Fitting a nanobody to a bacterial antidote protein

A tryptophan, with its broad double ring, sits on a helix of the addiction module antidote protein from Gammaproteobacteria, with a tyrosine and a histidine about a turn away on either side. This protein is our target, and the binder is a nanobody of 115 residues. All structures and changes in binding described here are computed, with nothing measured at the bench.

The target sequence is: MTKVNAKRVNEITGDYEAWLISHLKNKKAALAHLQVALDEYQQDGDREAFMLSLRHVAIAQGGIAHLANETHLNRENLYRLLSGKGNPTLETLTTILRGMGMRIKLAVA

The starting nanobody is: QLQLVESGGGLVQAGGSMRLSCAASRNIIGFMMGWHRQAPGKQRELVAKILEDDTQYADSVKGRFTISRDNTKNTVYLQMNSLKVEDTAVYYCAATRHTSQDTYWGQGTQVTVSS

A model of the two together, with the target as the first chain:
């Protein structure tokens, strides 16, 4: 058995998240990232993965506390939701997206 | 559920060039893709990584290696120029989604640079 797994996990979570968040400070990159995450959710139903993507964008676009202020959402609830433990209503999801200057558009499949 | 297959390795003379390919079993849009290498008796090291059009390189390969991606072919490339004996290693393709649990590795391809 290789020590690569523990080192890889450490390397990935540290290096990856920091690089990803830095990249996502660009609004176009953030939008593209969420679009991919939503497409994947439609394919596999993995809500936790989608909420993690939303969390990363929220952090990059000013922070979760800032988003809570912009949207008038309860800060504790927003942190919990963005950890992947919540299942937002459509209203909550659209409120979060609007708080980041985004909206949902539909396309023909 | 992502499979990665490296190809393009082999024997090359020092000063030469080689292009490695990493074919993915599905689209790689939104993934951080990377190349790592492991020389005999050494630790695996990052060579290059790409997130969309944003790239980073190990200092030892800057100016000589170029990572690129073709999302229409689900393929990542490593163009290696001005190869040195020290570049001899097994080269691995890696893919990471925004969640750390979804990191995938290929089986590797051998690159041997002879003097």
């Amino acid at each position: 058995m290789t020590k690569v797994n523990a080192k890889r996990v450490n390397e990935i979570t540290g290096d990856y998240e920091a690089w990803l968040i830095s990249h996502l400070k660009n609004k176009k990159a953030a939008l593209a990232h969420l679009q991919v995450a939503l497409d994947e959710y439609q394919q596999d139903g993995d809500r936790e993965a989608f909420m993690l993507s939303l969390r990363h964008v929220a952090i990059a676009q000013g922070g979760i506390a800032h988003l809570a202020n912009e949207t008038h959402l309860n800060r504790e609830n927003l942190y919990r939701l963005l950890s992947g433990k919540g299942n937002p209503t459509l209203e909550t999801l659209t409120t979060i997206l609007r708080g980041m200057g985004m909206r949902i558009k539909l396309a023909v499949a | 559920q992502l499979q990665l297959v490296e190809s393009g390795g082999g024997l090359v003379q020092a000063g030469g060039s080689m292009r490695l390919s990493c074919a993915a079993s599905r689209n790689i849009i939104g993934f951080m893709m990377g190349w790592h290498r492991q020389a005999p008796g050494k630790q695996r090291e990052l060579v290059a990584k790409i997130l969309e059009d944003d790239t980073q390189y190990a200092d030892s390969v800057k100016g000589r290696f170029t990572i690129s991606r073709d999302n229409t072919k689900n393929t990542v490339y490593l163009q290696m120029n001005s190869l040195k004996v020290e570049d001899t290693a097994v080269y691995y393709c890696a893919a990471t989604r925004h969640t750390s649990q979804d990191t995938y590795w290929g089986q590797g391809t051998q690159v041997t640079v002879s003097s």

Numbering runs sequentially along each chain, not by an antibody scheme. Each round makes one or more swaps in the reference, the best nanobody so far, whose binding loops are CDR1, CDR2 and CDR3.

What does Leu51Tyr do in CDR2, where the leucine rests against the target's Trp19, Leu20 and His23? The swap is predicted to be harmful, and leucine stays. The complex cannot be modelled reliably, so there are no contacts to explain why.

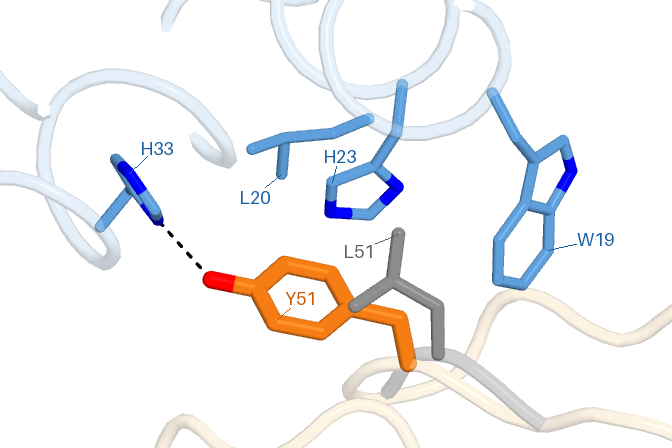
Leu51Tyr is shown with the old side chain in gray, the new one in orange, and target residues Trp19, Leu20, His23 and His33 in blue. Throughout, dashed lines are the polar contacts of just the one model drawn; the description keeps to bonds found in a majority of the models.

How about Thr96Val, at a CDR3 threonine lying against the target's Tyr16? This is predicted to be very helpful and becomes the reference. Valine still meets Tyr16, but the nanobody shifts: its Arg97 gains salt bridges to target Asp44 and Asp46, while its Arg26 loses one to target Glu40. Trading a hydroxyl for a methyl probably suits the neighboring aromatic ring.

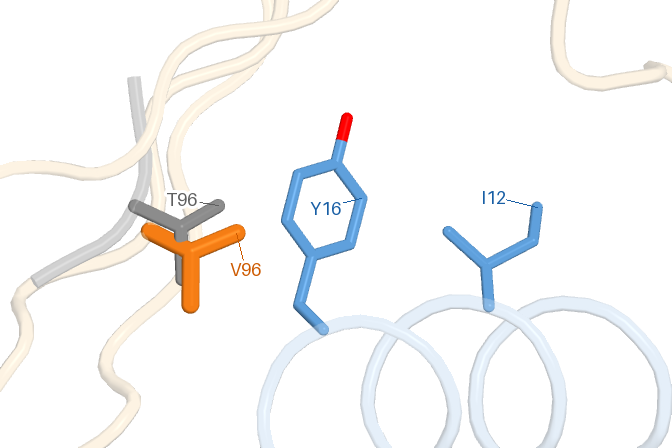
Thr96Val is shown with target residues Ile12 and Tyr16.

What follows from Gly34Glu + Asp54Ile, when the CDR1 glycine only grazes target Tyr16 and the CDR2 aspartate leans on target Trp19? The pair is predicted to be very harmful and is dropped. No reliable binding arrangement emerges. Glutamate may lack room where glycine sat, but neither swap can be blamed alone.

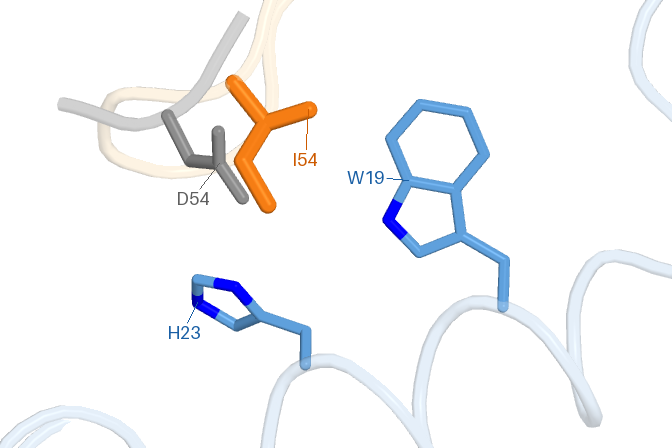
Asp54Ile appears beside target residues Trp19 and His23.

Does Gln56Asp matter, given that this CDR2 glutamine also touches the target's Trp19? It is predicted to be harmless, with no real gain, so glutamine stays. Aspartate keeps the contact, suggesting that a shorter, charged side chain serves about as well.

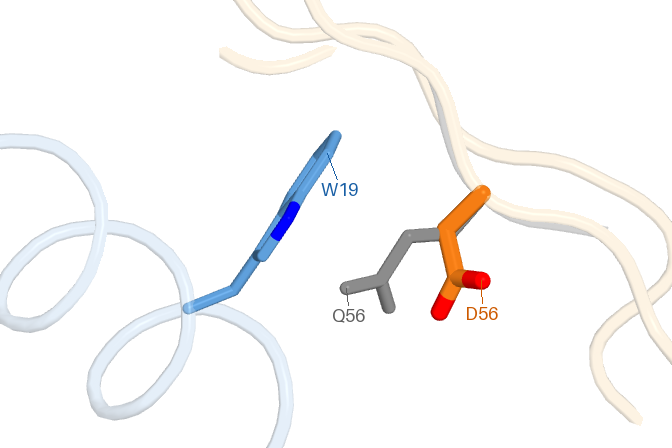
Gln56Asp is drawn with the target's Trp19.

What does Leu51Tyr do with Val96 in place, the leucine again touching target Trp19, Leu20 and His23? This time it is predicted to be helpful, and it is carried forward. Tyrosine keeps those neighbors and reaches a hydrogen bond with target His33, whose backbone also bonds to the binder's Glu52. The earlier shift may have made room for the ring, a reminder that a swap's effect depends on the rest of the design.

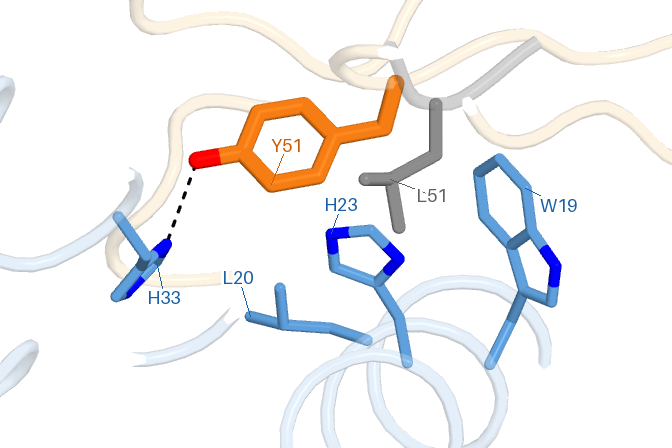
Leu51Tyr is shown among target residues Trp19, Leu20, His23 and His33.

And Asp54Gln, where the aspartate now touches the target's Trp19 and hydrogen-bonds to its His23? The change is predicted to be very harmful, so aspartate remains. Glutamine holds the His23 bond but leaves Trp19. The binder's Glu52 also loses its bond to target His33, and its His98 parts from target Ala37. These modest changes do not clearly explain so large a setback.

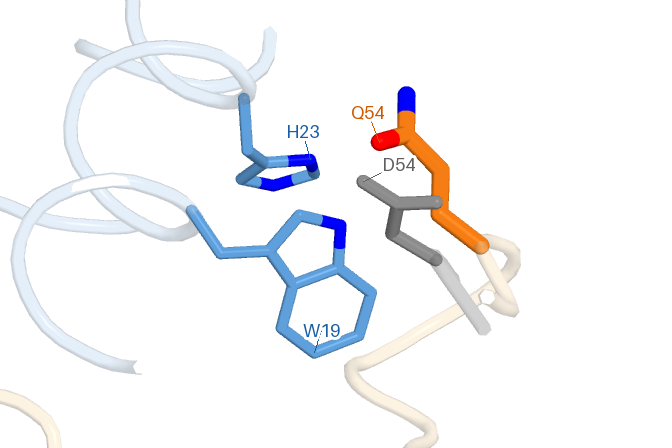
Asp54Gln appears with target residues Trp19 and His23.

How does Lys49Val + Arg97Lys fare? The CDR2 lysine lies along target Tyr16 and Trp19, while the CDR3 arginine forms salt bridges with target Glu40, Asp44 and Asp46. Together the swaps are predicted to be very harmful, and neither is kept. Val49 still touches both rings, but Lys97 pairs only with Glu40. Losing arginine's broad charged tip is a plausible cause, though the shortening at position 49 could also contribute.

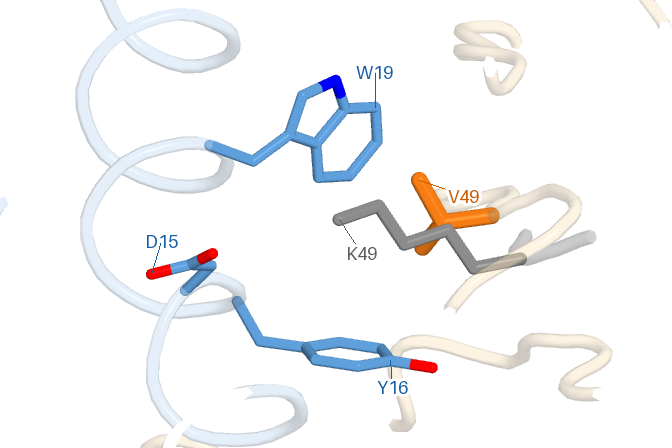
Lys49Val is drawn with target residues Asp15, Tyr16 and Trp19.

What comes of Thr103Asp, at a CDR3 threonine hydrogen-bonded to the target's Thr13? The prediction is a harmless swap, and the reference stands. Aspartate gives up the bond and settles against target Ile12 and Thr13, so that bond seems dispensable.

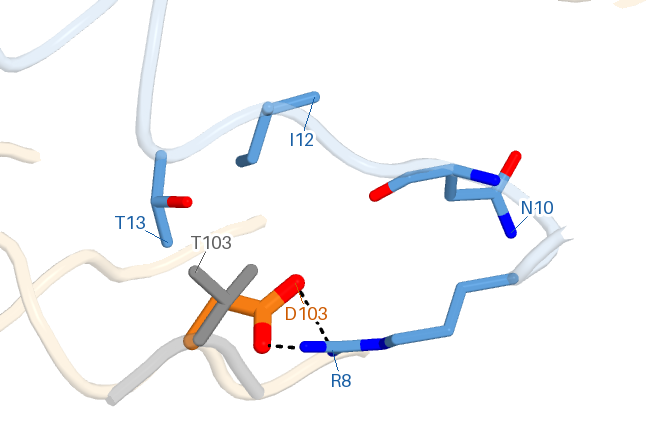
Thr103Asp is shown near target residues Arg8, Asn10, Ile12 and Thr13.

What happens when CDR3 takes His98Ala + Gln101Met? The histidine touches the target's His33, Ala37 and Ala49 and hydrogen-bonds to its Glu40 and Ser53, while the glutamine hardly reaches its Leu52. The pair is predicted to be helpful, and both swaps enter the reference. Ala98 meets target Leu20, and Met101 nestles among target Tyr16, Glu17, Leu52 and His56. The binder's Thr99 takes over the bonding to Glu40 and Ser53, although its Tyr51 and Glu52 lose their bonds to His33. The loop probably fits better as a whole, and the credit cannot be divided.

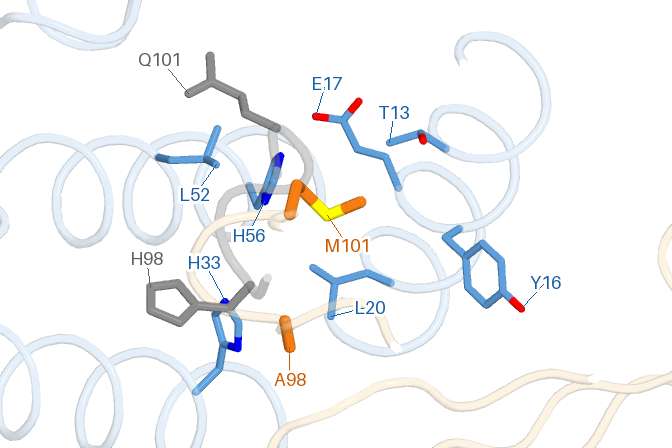
His98Ala + Gln101Met is shown with target residues Thr13, Tyr16, Glu17, Leu20, His33, Leu52 and His56.

Does Met33Thr change anything, at a CDR1 methionine that just brushes the target's Tyr16? It is predicted to be harmless and is not adopted. Threonine is similarly remote, which probably explains the indifference.

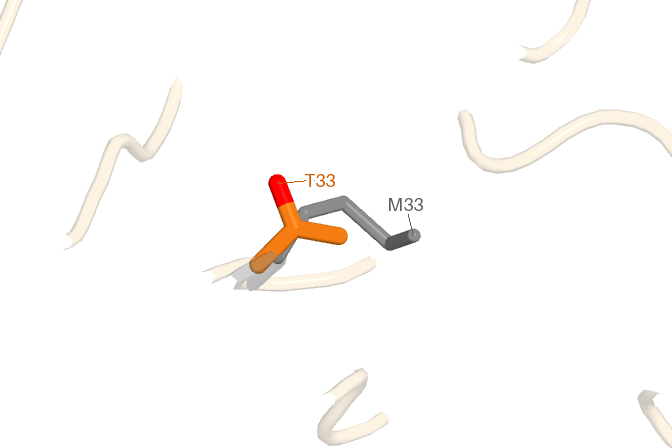
Met33Thr is shown with no target residue close enough to draw.

What about Asp54Asn, with the aspartate hydrogen-bonded to target His23? This swap is predicted to be neutral, leaving the reference as it is. Asparagine keeps the bond, and the binder's Gln56 comes against target Trp19. In this design, position 54 apparently needs no negative charge.

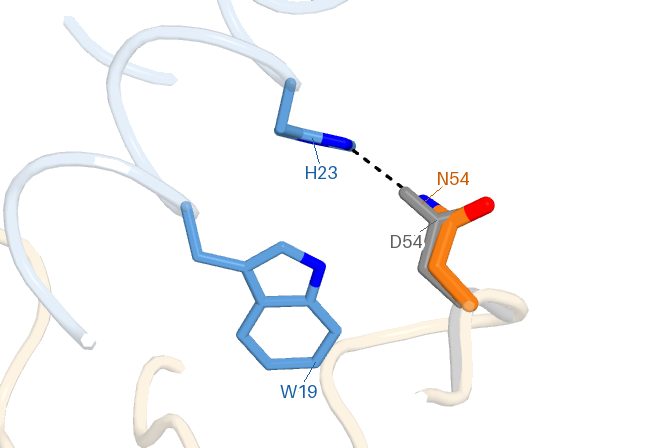
Asp54Asn appears beside target residues Trp19 and His23.

How does Tyr51Gln turn out, replacing a ring that lies on target Trp19, Leu20 and His23? Harmless is the prediction, and tyrosine is retained. Glutamine touches Trp19 and His23 and hydrogen-bonds to the Trp19 backbone, which may offset the packing it gives up.

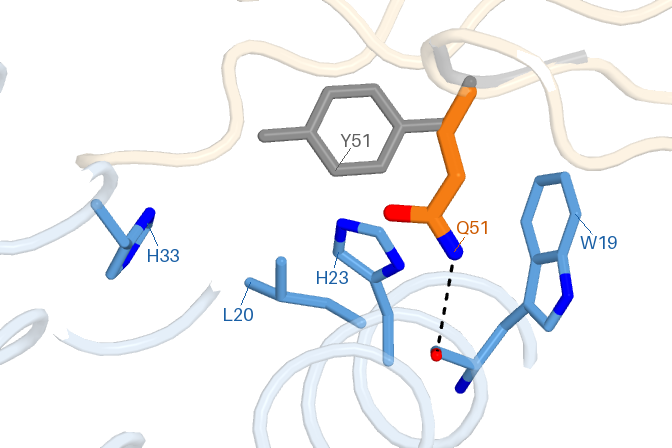
Tyr51Gln is drawn among target residues Trp19, Leu20, His23 and His33.

What is the effect of Asp54Glu + Gln56Asp, where the aspartate bonds to target His23 and the glutamine now only skims target Trp19? The pair is predicted to be harmless and is set aside. Glu54 preserves the bond and Asp56 stays marginal, so the interface hardly changes.

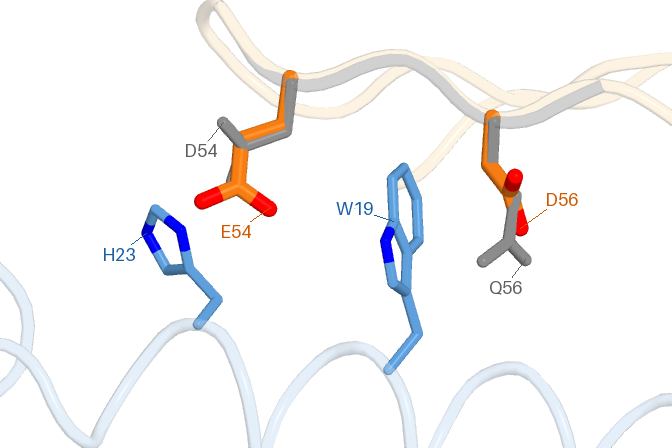
Asp54Glu + Gln56Asp is shown with target residues Trp19 and His23.

Where does Asp54Val + Met101Asn lead? The aspartate bonds to the target's His23, and the methionine contacts its Tyr16, Glu17, Leu52 and His56. This combination is predicted to be harmful and is discarded. Val54 trades the bond for contact with target Trp19, while Asn101 hydrogen-bonds to Glu17 but no longer reaches Tyr16 or His56. Either loss could be responsible.

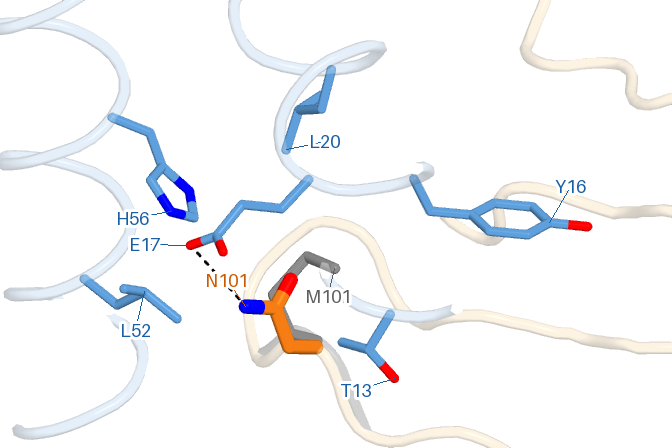
Met101Asn appears with target residues Thr13, Tyr16, Glu17, Leu20, Leu52 and His56.

What does Met101Lys do alone, given that the methionine's target neighbors include acidic Glu17 alongside Tyr16, Leu52 and His56? It is predicted to be harmful, so methionine stays. Lysine forms a salt bridge with Glu17 and keeps Leu52, but loses Tyr16 and His56. The charge pair apparently cannot repay the lost packing against those rings.

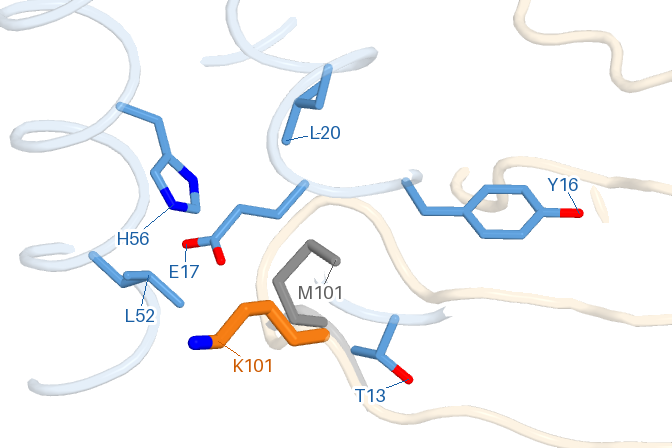
Met101Lys is drawn with target residues Thr13, Tyr16, Glu17, Leu20, Leu52 and His56.

How does CDR2 respond to Glu52Phe, at a glutamate that touches and hydrogen-bonds to target His23? The swap is predicted to be harmless, without displacing the reference. Phenylalanine turns to target Ala32 and Val36, while the binder's framework loses contacts with target Thr2, Val4 and Arg8. Gains and losses may roughly cancel.

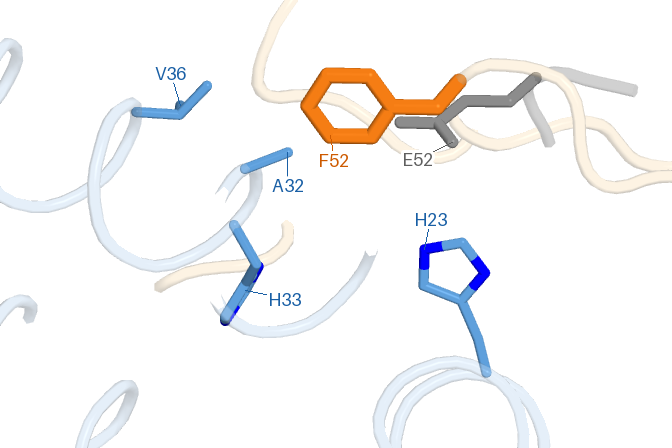
Glu52Phe is shown near target residues His23, Ala32, His33 and Val36.

What of Asp54Arg + Thr103Ser, which reverses the charge bonded to target His23 and trims a threonine now scarcely touching target Thr13? Predicted binding is about unchanged, making this a harmless pair that is not kept. Arginine also hydrogen-bonds to His23, and serine remains peripheral. The sign of the charge at position 54 seems to matter little here.

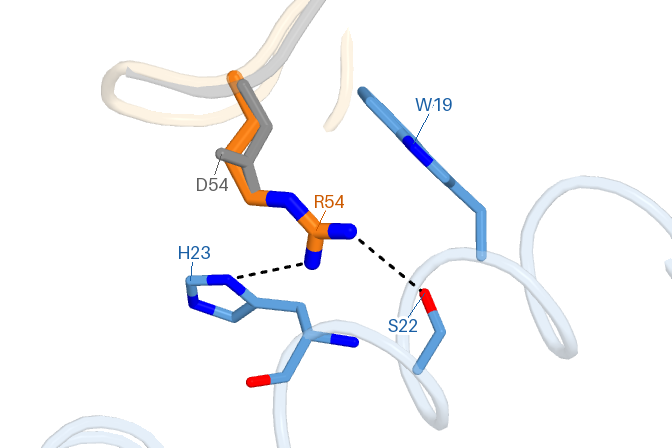
Asp54Arg appears with target residues Trp19, Ser22 and His23.

How does Met101Tyr fare in the methionine's place among target Tyr16, Glu17, Leu52 and His56? It is predicted to be very harmful, and the reference holds. Tyrosine reaches target Thr13 and Leu20 and hydrogen-bonds to His56, but it loses Tyr16, and the binder's Ala98 comes away from Leu20. The rigid ring probably disturbs a fit that flexible methionine allows.

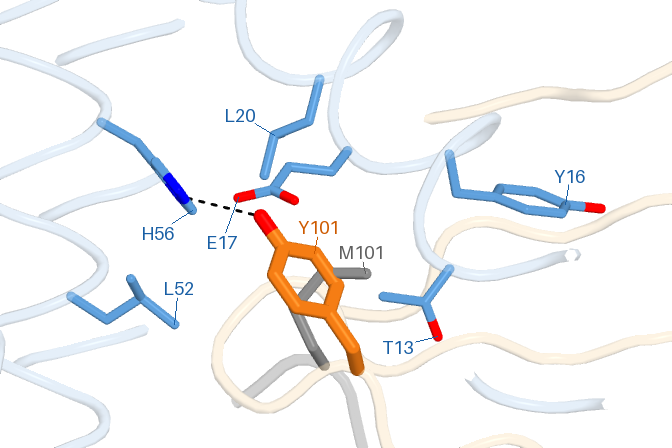
Met101Tyr is shown with target residues Thr13, Tyr16, Glu17, Leu20, Leu52 and His56.

What does Val96Ile bring, adding a carbon where valine meets the target's Tyr16? It is predicted to be harmless but no improvement, so valine remains. Isoleucine makes the same contact, suggesting that either branched, nonpolar side chain suits this spot.

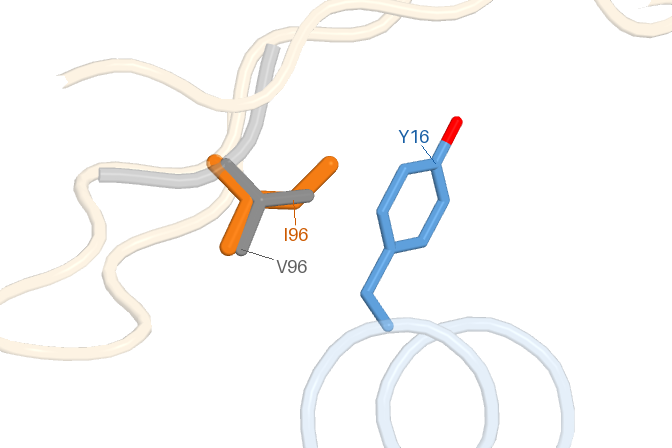
Val96Ile is drawn with the target's Tyr16.

The best design overall carries Leu51Tyr + Thr96Val + His98Ala + Gln101Met. Its interface is modelled with confidence, and it is predicted to bind far better than the start.

Its sequence is: QLQLVESGGGLVQAGGSMRLSCAASRNIIGFMMGWHRQAPGKQRELVAKIYEDDTQYADSVKGRFTISRDNTKNTVYLQMNSLKVEDTAVYYCAAVRATSMDTYWGQGTQVTVSS

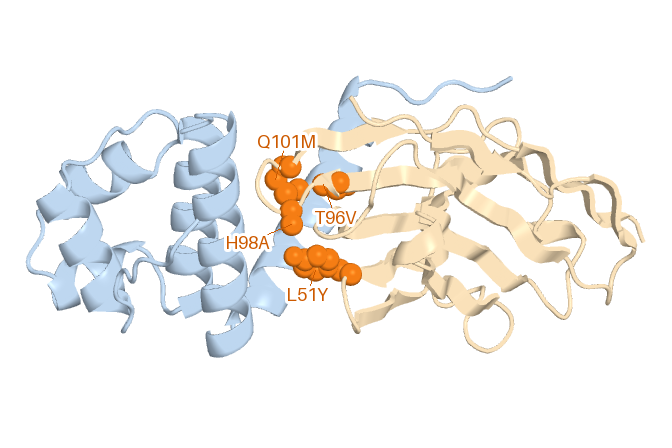
The whole final complex is shown with the target in pale blue, the binder in pale orange, and side chains that differ from the start as orange spheres.

So what does this target want from a binder? The predictions favor close packing over its helical face of Tyr16, Trp19, Leu20 and His23. Binder position 96 does best with a branched, nonpolar side chain, valine or isoleucine, against Tyr16. Position 101 favors flexible methionine among the target's Tyr16, Glu17, Leu52 and His56, in a loop with alanine at 98. The binder's Met32 and Lys49 cover Tyr16 and Trp19, its Arg97 and Thr99 engage target Glu40, and its framework lies against the target's N-terminal stretch, though none of these contributions is tested alone.

In CDR2, the preferences depend on context. Tyrosine at 51 is favored once Val96 is present, and glutamine matches it in the best design. That design also accepts varied polar side chains at 54 that hydrogen-bond to target His23, although glutamine there is very harmful in an earlier one. The predictions argue against threonine at 96, lysine or tyrosine at 101, and the pairs Gly34Glu + Asp54Ile, Lys49Val + Arg97Lys and Asp54Val + Met101Asn. At position 101 especially, they favor keeping contact with the target's Tyr16 over adding a salt bridge or hydrogen bond.